# Mutating a minibinder against an RNA 2',3'-cyclic phosphodiesterase

The target was an RNA 2',3'-cyclic phosphodiesterase from Plebeiobacterium sediminum, or possibly one domain of it.

Target sequence: MINWTKEENLHLTFLFIGSIEFKYIKEIKNSLLNNLKGITPFYIQIGECGIFRKKRNRNILWLKVRNNESLMILQKGIEDSINMILSPDMEINHDKYSPHITIARYKRNMHIDPELINNQTNYKDQKFIISEVQIIESRSGKNGIEYIPLYTISL

Starting 86-residue minibinder: MIDNLSPEEQAEVVQRAIEALPRRAKEGSNLGRIWALIFDENGDEYLQELIEAARNGDYDKLDEFEGDNFPRDIESEEDLLDFLKY

Computed backbone of the complex, before any changes:
Amino acid sequence: MINWTKEENLHLTFLFIGSIEFKYIKEIKNSLLNNLKGITPFYIQIGECGIFRKKRNRNILWLKVRNNESLMILQKGIEDSINMILSPDMEINHDKYSPHITIARYKRNMHIDPELINNQTNYKDQKFIISEVQIIESRSGKNGIEYIPLYTISL
Amino acid sequence: MIDNLSPEEQAEVVQRAIEALPRRAKEGSNLGRIWALIFDENGDEYLQELIEAARNGDYDKLDEFEGDNFPRDIESEEDLLDFLKY
């Protein structure tokens, strides 16, 4: 099956922290507020779509977000802010940040040709503003994982 | 989700996603995210249960972890953590 991301769920991930205790979230929020001072909203540009082929025949169709200096500074600032709060053995180390927006998840027996999609879509003129960073809680519920916005940090 | 879209129909779905992004960003609609698996006493136990399920290949338990289209091919803690990065 092809699982197309709903429009309201489209997003750009800056960082995935993994598991942490809730008591650290306020400290992380305060660290972000302090470290991201001076960063103002900026535009980023959409690139072509592509595929990540993961283990066990998992495929992810994504839109590239073109990297730029402002995005790199923001992402590194976020990473540093969170690593200031985490213990050393939980430190997040991103040697490479590949900004993208997931638009579908599917298995290998489904066919998607990213070149055909790229030839038939108008992504070259599309850009969008980054004006906030949101901390999202992922928690278990009876119907699976729930995504709950905890804090929004305006740039 | 409908699986039998033609390549042209797939491109139309992608085009709609592309066109939605500037509108959603302008509306302050949580496009930029930091994700955390948050736990307290009960959440930590649940995360350990998912990790153990991944190590043991308990796909029924991993399907319960399905949030936004979580892949069913997770068979280890490494796979789980790798998935959550994307």

The site was broad. The binder's first helix lay along target residues including W4, L10 and I117, its strand ran between target segments L12–I20 and Q134–S138, and its C-terminal region reached the basic patch around target K54 and R56.

All structures and binding effects were evaluated computationally, and none was measured. Each mutant was built on the current lead, initially the starting binder, and compared with it.

## Q10→N + A11→S

The Q10→N + A11→S mutant probably bound less strongly. In the binder's first helix, Q10 had rested against target W4, and A11 against target I117 and Q120. The pose shifted: N10 met target L116, S11 found no stable partner, and binder L5 and V14 also left W4. Both new residues favor helices less, which may have unsettled this end. The starting binder remained the lead.

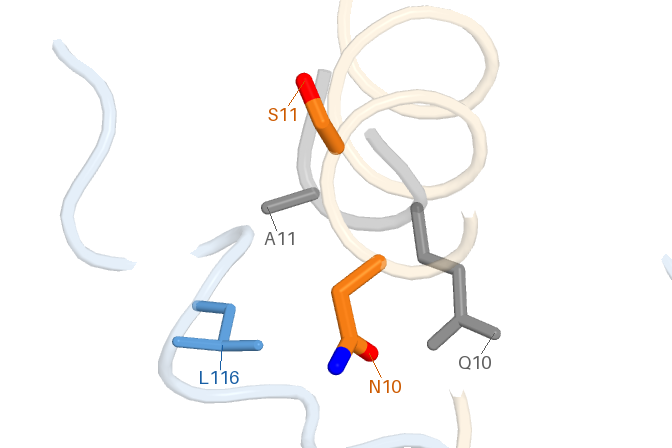
Q10→N + A11→S near target L116, with the old binder laid onto the new pose, old side chains gray, new ones orange and target residues blue. The close-ups each come from a single predicted structure, whose polar contacts are dashed; the discussion ignores those that don't recur across predictions.

## R33→W

Against the current lead, R33→W likely won on binding. This binder strand position kept its backbone hydrogen bonds to target L12 and F14 and its contacts with H11 and I136, while tryptophan also reached target Y147. A broad ring plausibly covered this aromatic and aliphatic surface better than a flexible, charged chain. The mutation was carried forward.

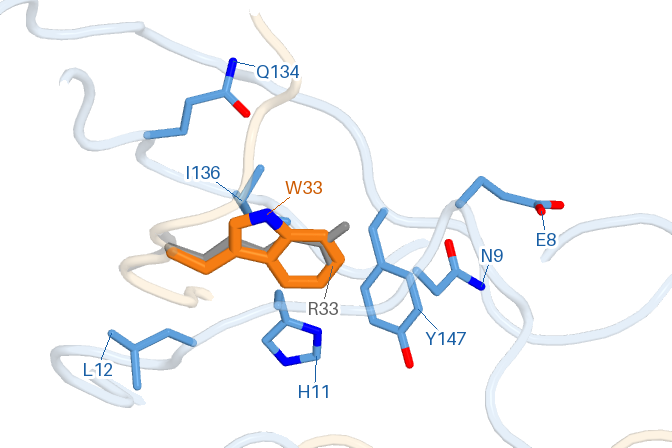
R33→W among target residues including H11, L12, I136 and Y147.

## R24→Y + I34→V

R24→Y + I34→V appeared to impair predicted binding severely. Binder R24, in the first helix, had hydrogen-bonded to the backbone of target E7, E8 and L10. Binder I34, in the strand, had nestled among target I17, L32, I78, I82 and V133. Tyrosine cannot reproduce arginine's array of donors, and valine fills less space, so either could have mattered. The mutant could not be placed reliably and was dropped.

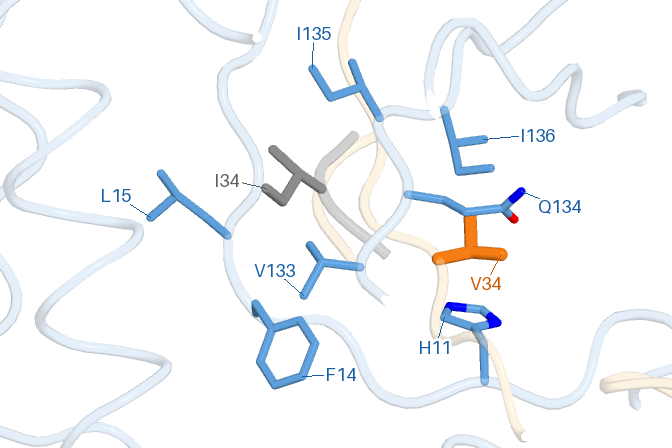
I34→V laid onto the earlier design's pose, near target F14, L15, V133 and I136.

## A17→M + E77→N

Modelled binding deteriorated after A17→M + E77→N. In the binder's first helix, A17 had touched target L10, and methionine extended to W4, T5 and I103 as well. Binder E77, in the fourth helix, had grazed target S19, whereas asparagine made no lasting contact. The extra contacts did not explain the decline, and neither mutation was kept.

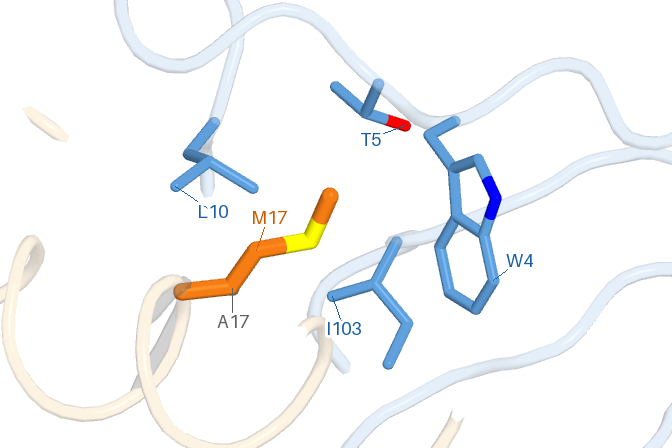
A17→M beside target W4, T5, L10 and I103.

## R23→V + I74→D

The binder bearing R23→V + I74→D was predicted to engage the target less tightly than the current lead. Valine removed the salt bridge between the binder's first helix and target E7. Binder loop position 74 had no persistent target contact with either side chain. The lost charge pair was the visible suspect, although aspartate might have disturbed the binder itself. The pair was discarded.

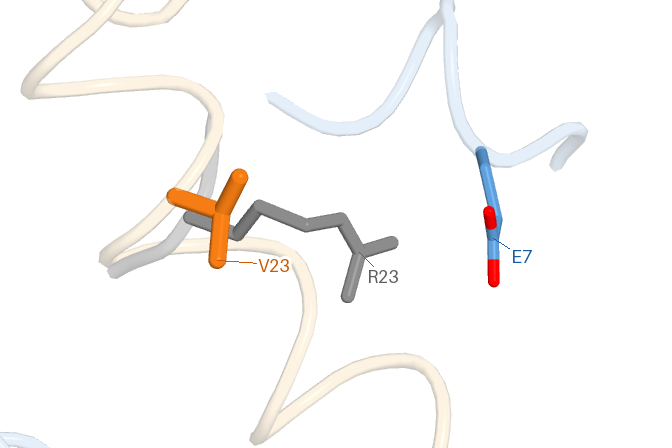
R23→V next to target E7.

## S29→R

The S29→R mutant probably bound about as strongly as the current lead. Serine in this binder loop had only brushed target E132, and arginine formed no steady contact. A nearby opposite charge was apparently not enough to secure a salt bridge. S29 stayed.

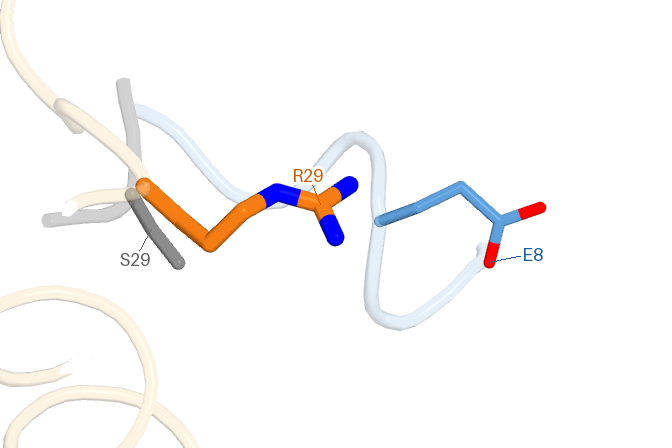
S29→R with target E8.

## A11→S + D40→K

Against the current lead, A11→S + D40→K likely lost on binding by a wide margin. Binder A11 had sat against target Q120, and binder loop residue D40 had hydrogen-bonded to the backbone of target F22. Lysine reversed the charge and removed a hydrogen-bond acceptor. With no trustworthy pose, the damage could not be traced to either mutation, and both were dropped.

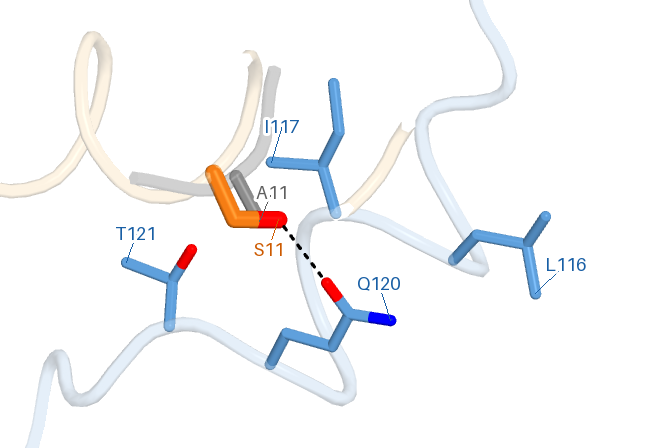
A11→S near target L116, I117, Q120 and T121.

## I34→P + D79→K

I34→P + D79→K appeared to weaken predicted binding drastically. Besides filling its hydrophobic pocket, binder I34 had paired with the backbone of target Q134 and I136, and proline lacks the amide hydrogen for such pairing. In the binder's fourth helix, lysine put a positive charge where D79 had formed a salt bridge with target R58. Either might explain why no dependable pose emerged. The lead was unchanged.

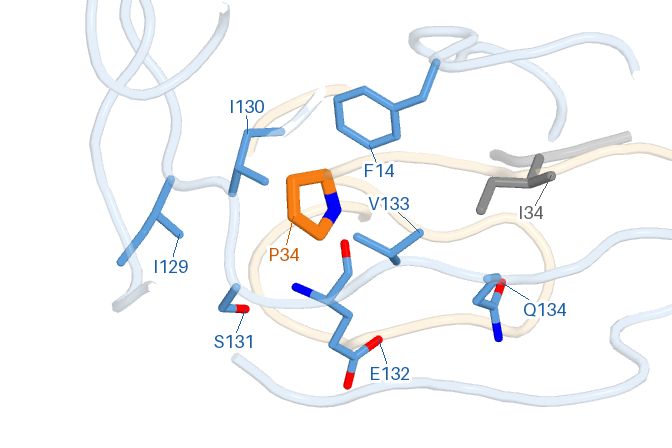
I34→P laid onto the earlier design's pose, near target F14, E132, V133 and Q134.

## L21→I

Computed binding remained comparable after L21→I. In the binder's first helix, isoleucine kept leucine's contacts with target I46, I101 and F128 but lost L10, while neighboring binder P22 gained target I46 and K127. This hydrophobic patch seemed to accept either shape. L21 was retained.

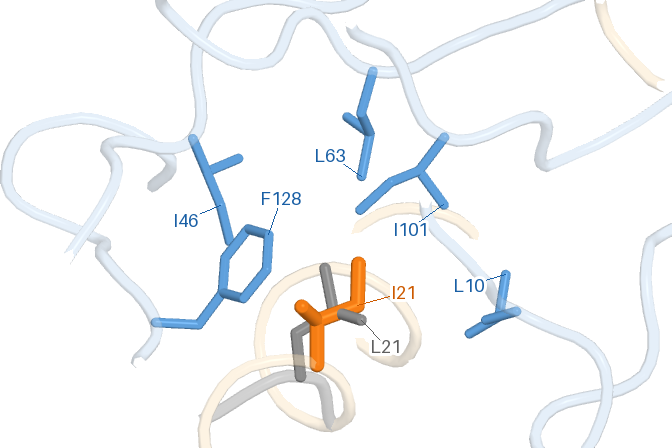
L21→I among target L10, I46, L63, I101 and F128.

## I18→V + W35→P

The binder bearing I18→V + W35→P was expected to engage the target more tightly than the current lead. Valine in the binder's first helix preserved the contacts with target L63, Y123 and Q126. In the strand, proline gave up tryptophan's contacts with target I136 and Y147 and the backbone bond to L15. It lay against target T13 and F16 and kept the backbone bond to I17.

Proline may have stiffened the strand in a suitable shape, but neither mutation was tested alone. Both were carried forward.

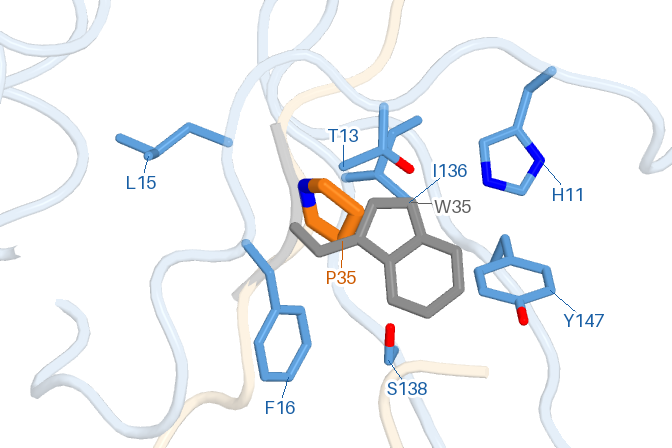
W35→P near target T13, L15, F16, I136 and Y147.

## N30→S + I38→V

The N30→S + I38→V mutant probably bound about as well as the current lead. In the binder loops flanking the strand, S30 preserved the hydrogen bond to target E132, and V38 still met target F22, I25 and E137. Smaller side chains of similar character seemed sufficient, even though binder D40 lost its bond to target F22. Neither was adopted.

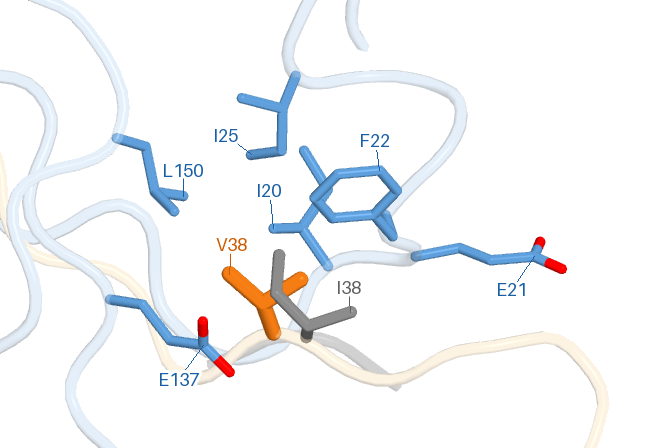
I38→V beside target F22, I25 and E137.

## L37→I + F83→Y

Against the current lead, L37→I + F83→Y likely won on binding. Just beyond the binder's strand, isoleucine kept the backbone bonds to target G18 and I20 and the contact with F16, while losing S138. In the fourth helix, F83 had only skimmed target R58 and R105, whereas tyrosine settled against R105. Binder Y86 also gained a hydrogen bond to target T102.

Aromatic rings pair well with arginine, and β-branched residues suit extended backbones, so either mutation could have helped. This mutant became the lead.

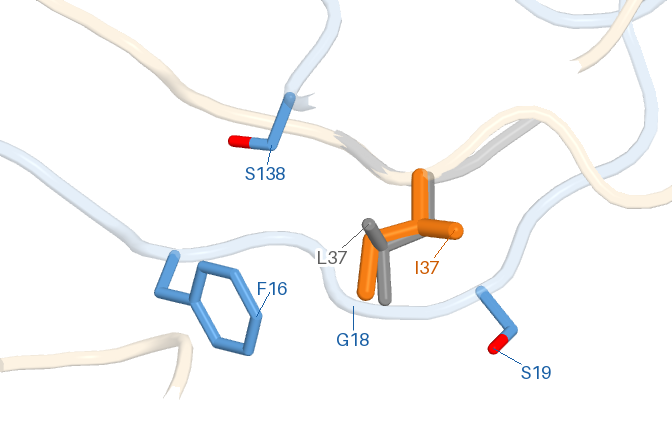
L37→I near target F16, G18, S19 and S138.

## W33→Q + E75→D

W33→Q + E75→D appeared to impair modelled binding. Glutamine kept the binder strand's backbone bonds and its contacts with target H11 and I136, but lost N9 and Y147. In a binder loop, the shorter D75 retained the salt bridge to target R56 without lying against it. The result fitted a preference for tryptophan at position 33, though D75 may have contributed. Both were set aside.

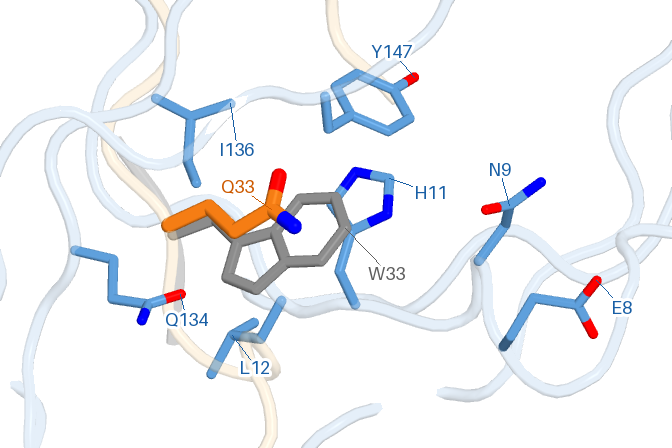
W33→Q among target residues including N9, H11, I136 and Y147.

## F39→K + Y46→L

Predicted binding declined after F39→K + Y46→L. In the loop after the binder's strand, lysine kept phenylalanine's contact with target S19 and backbone bond to I20, and added contacts with I20 and E21. In the second helix, leucine touched target S140 as tyrosine had. These contacts offered no clear explanation, and the lead stood.

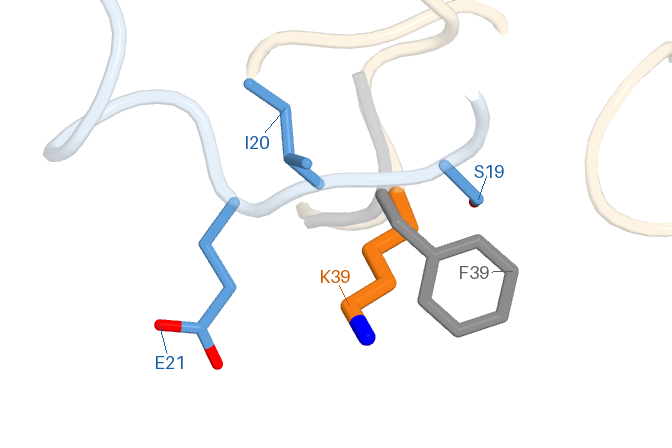
F39→K beside target S19, I20 and E21.

## V13→L + F65→L

The binder bearing V13→L + F65→L was predicted to engage the target far less tightly than the current lead. Position 13 in the binder's first helix still touched target W4, and loop position 65 went from no regular contact to grazing target K142. Farther away, binder D44 and D73 lost hydrogen bonds to target S140 and R56. The local contacts did not account for so large a drop. Neither mutation was kept.

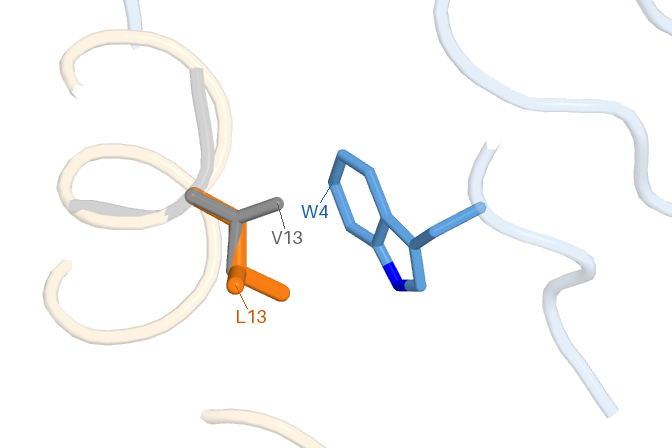
V13→L next to target W4.

## G32→Q + D40→Q

The G32→Q + D40→Q mutant probably bound much less strongly. Binder strand residue G32 had paired with the backbone of target Q134, but glutamine lost that bond and touched E132. Binder Q40 exchanged the bond to target F22 for backbone bonds to G18 and I20, previously partners of binder I37. The pose shifted, suggesting that the strand had slipped out of register, perhaps because position 32 had no room for a side chain. The pair was discarded.

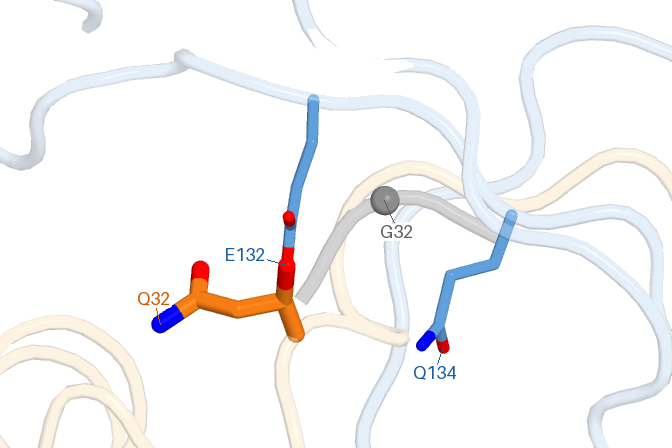
G32→Q near target E132 and Q134, with the old binder laid onto the new pose.

## The best design and what the target favors

The best design carried I18→V + R33→W + W35→P + L37→I + F83→Y. It was predicted to bind far better than the starting binder, with a confidently modelled interface.

Final sequence: MIDNLSPEEQAEVVQRAVEALPRRAKEGSNLGWIPAIIFDENGDEYLQELIEAARNGDYDKLDEFEGDNFPRDIESEEDLLDYLKY

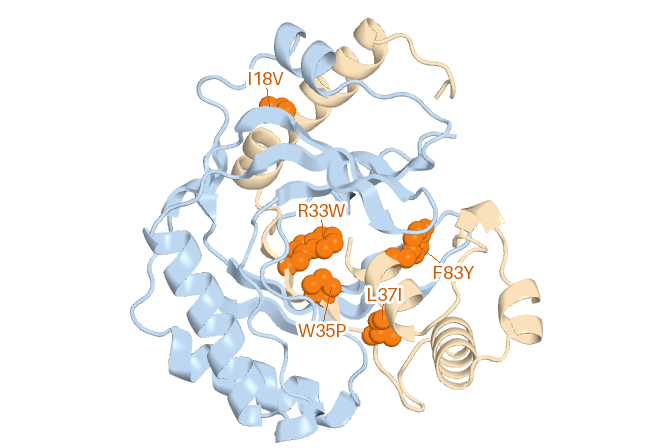
The whole final complex, with the target pale blue, the binder pale orange and side chains that differ from the start shown as orange spheres.

The predictions favored a binder strand paired with the target's backbone on both sides. Along it, they favored glycine at 32, a large aromatic at 33 reaching target Y147, and isoleucine at 34 in the hydrophobic pocket, followed by P35 and I37 against target F16. Only tryptophan at 33 earned its predicted gain in isolation.

In the binder's first helix, the favored pattern was compact nonpolar residues at 11, 13, 14 and 18, leucine or isoleucine at 21, and arginines at 23 and 24 facing target E7 and E8. Toward the C-terminus, it was acidic residues at 73, 75, 79 and 82 opposite target K54, R56 and R58, with Y83 against target R105.

The predictions argued against disturbing the binder's strand pairing at 32 or 34, replacing D40, introducing serine at 11, removing the arginines at 23 and 24, or reversing the charge at 79. They also disfavored V13→L + F65→L. Each warning came from paired mutations, so individual blame remained uncertain.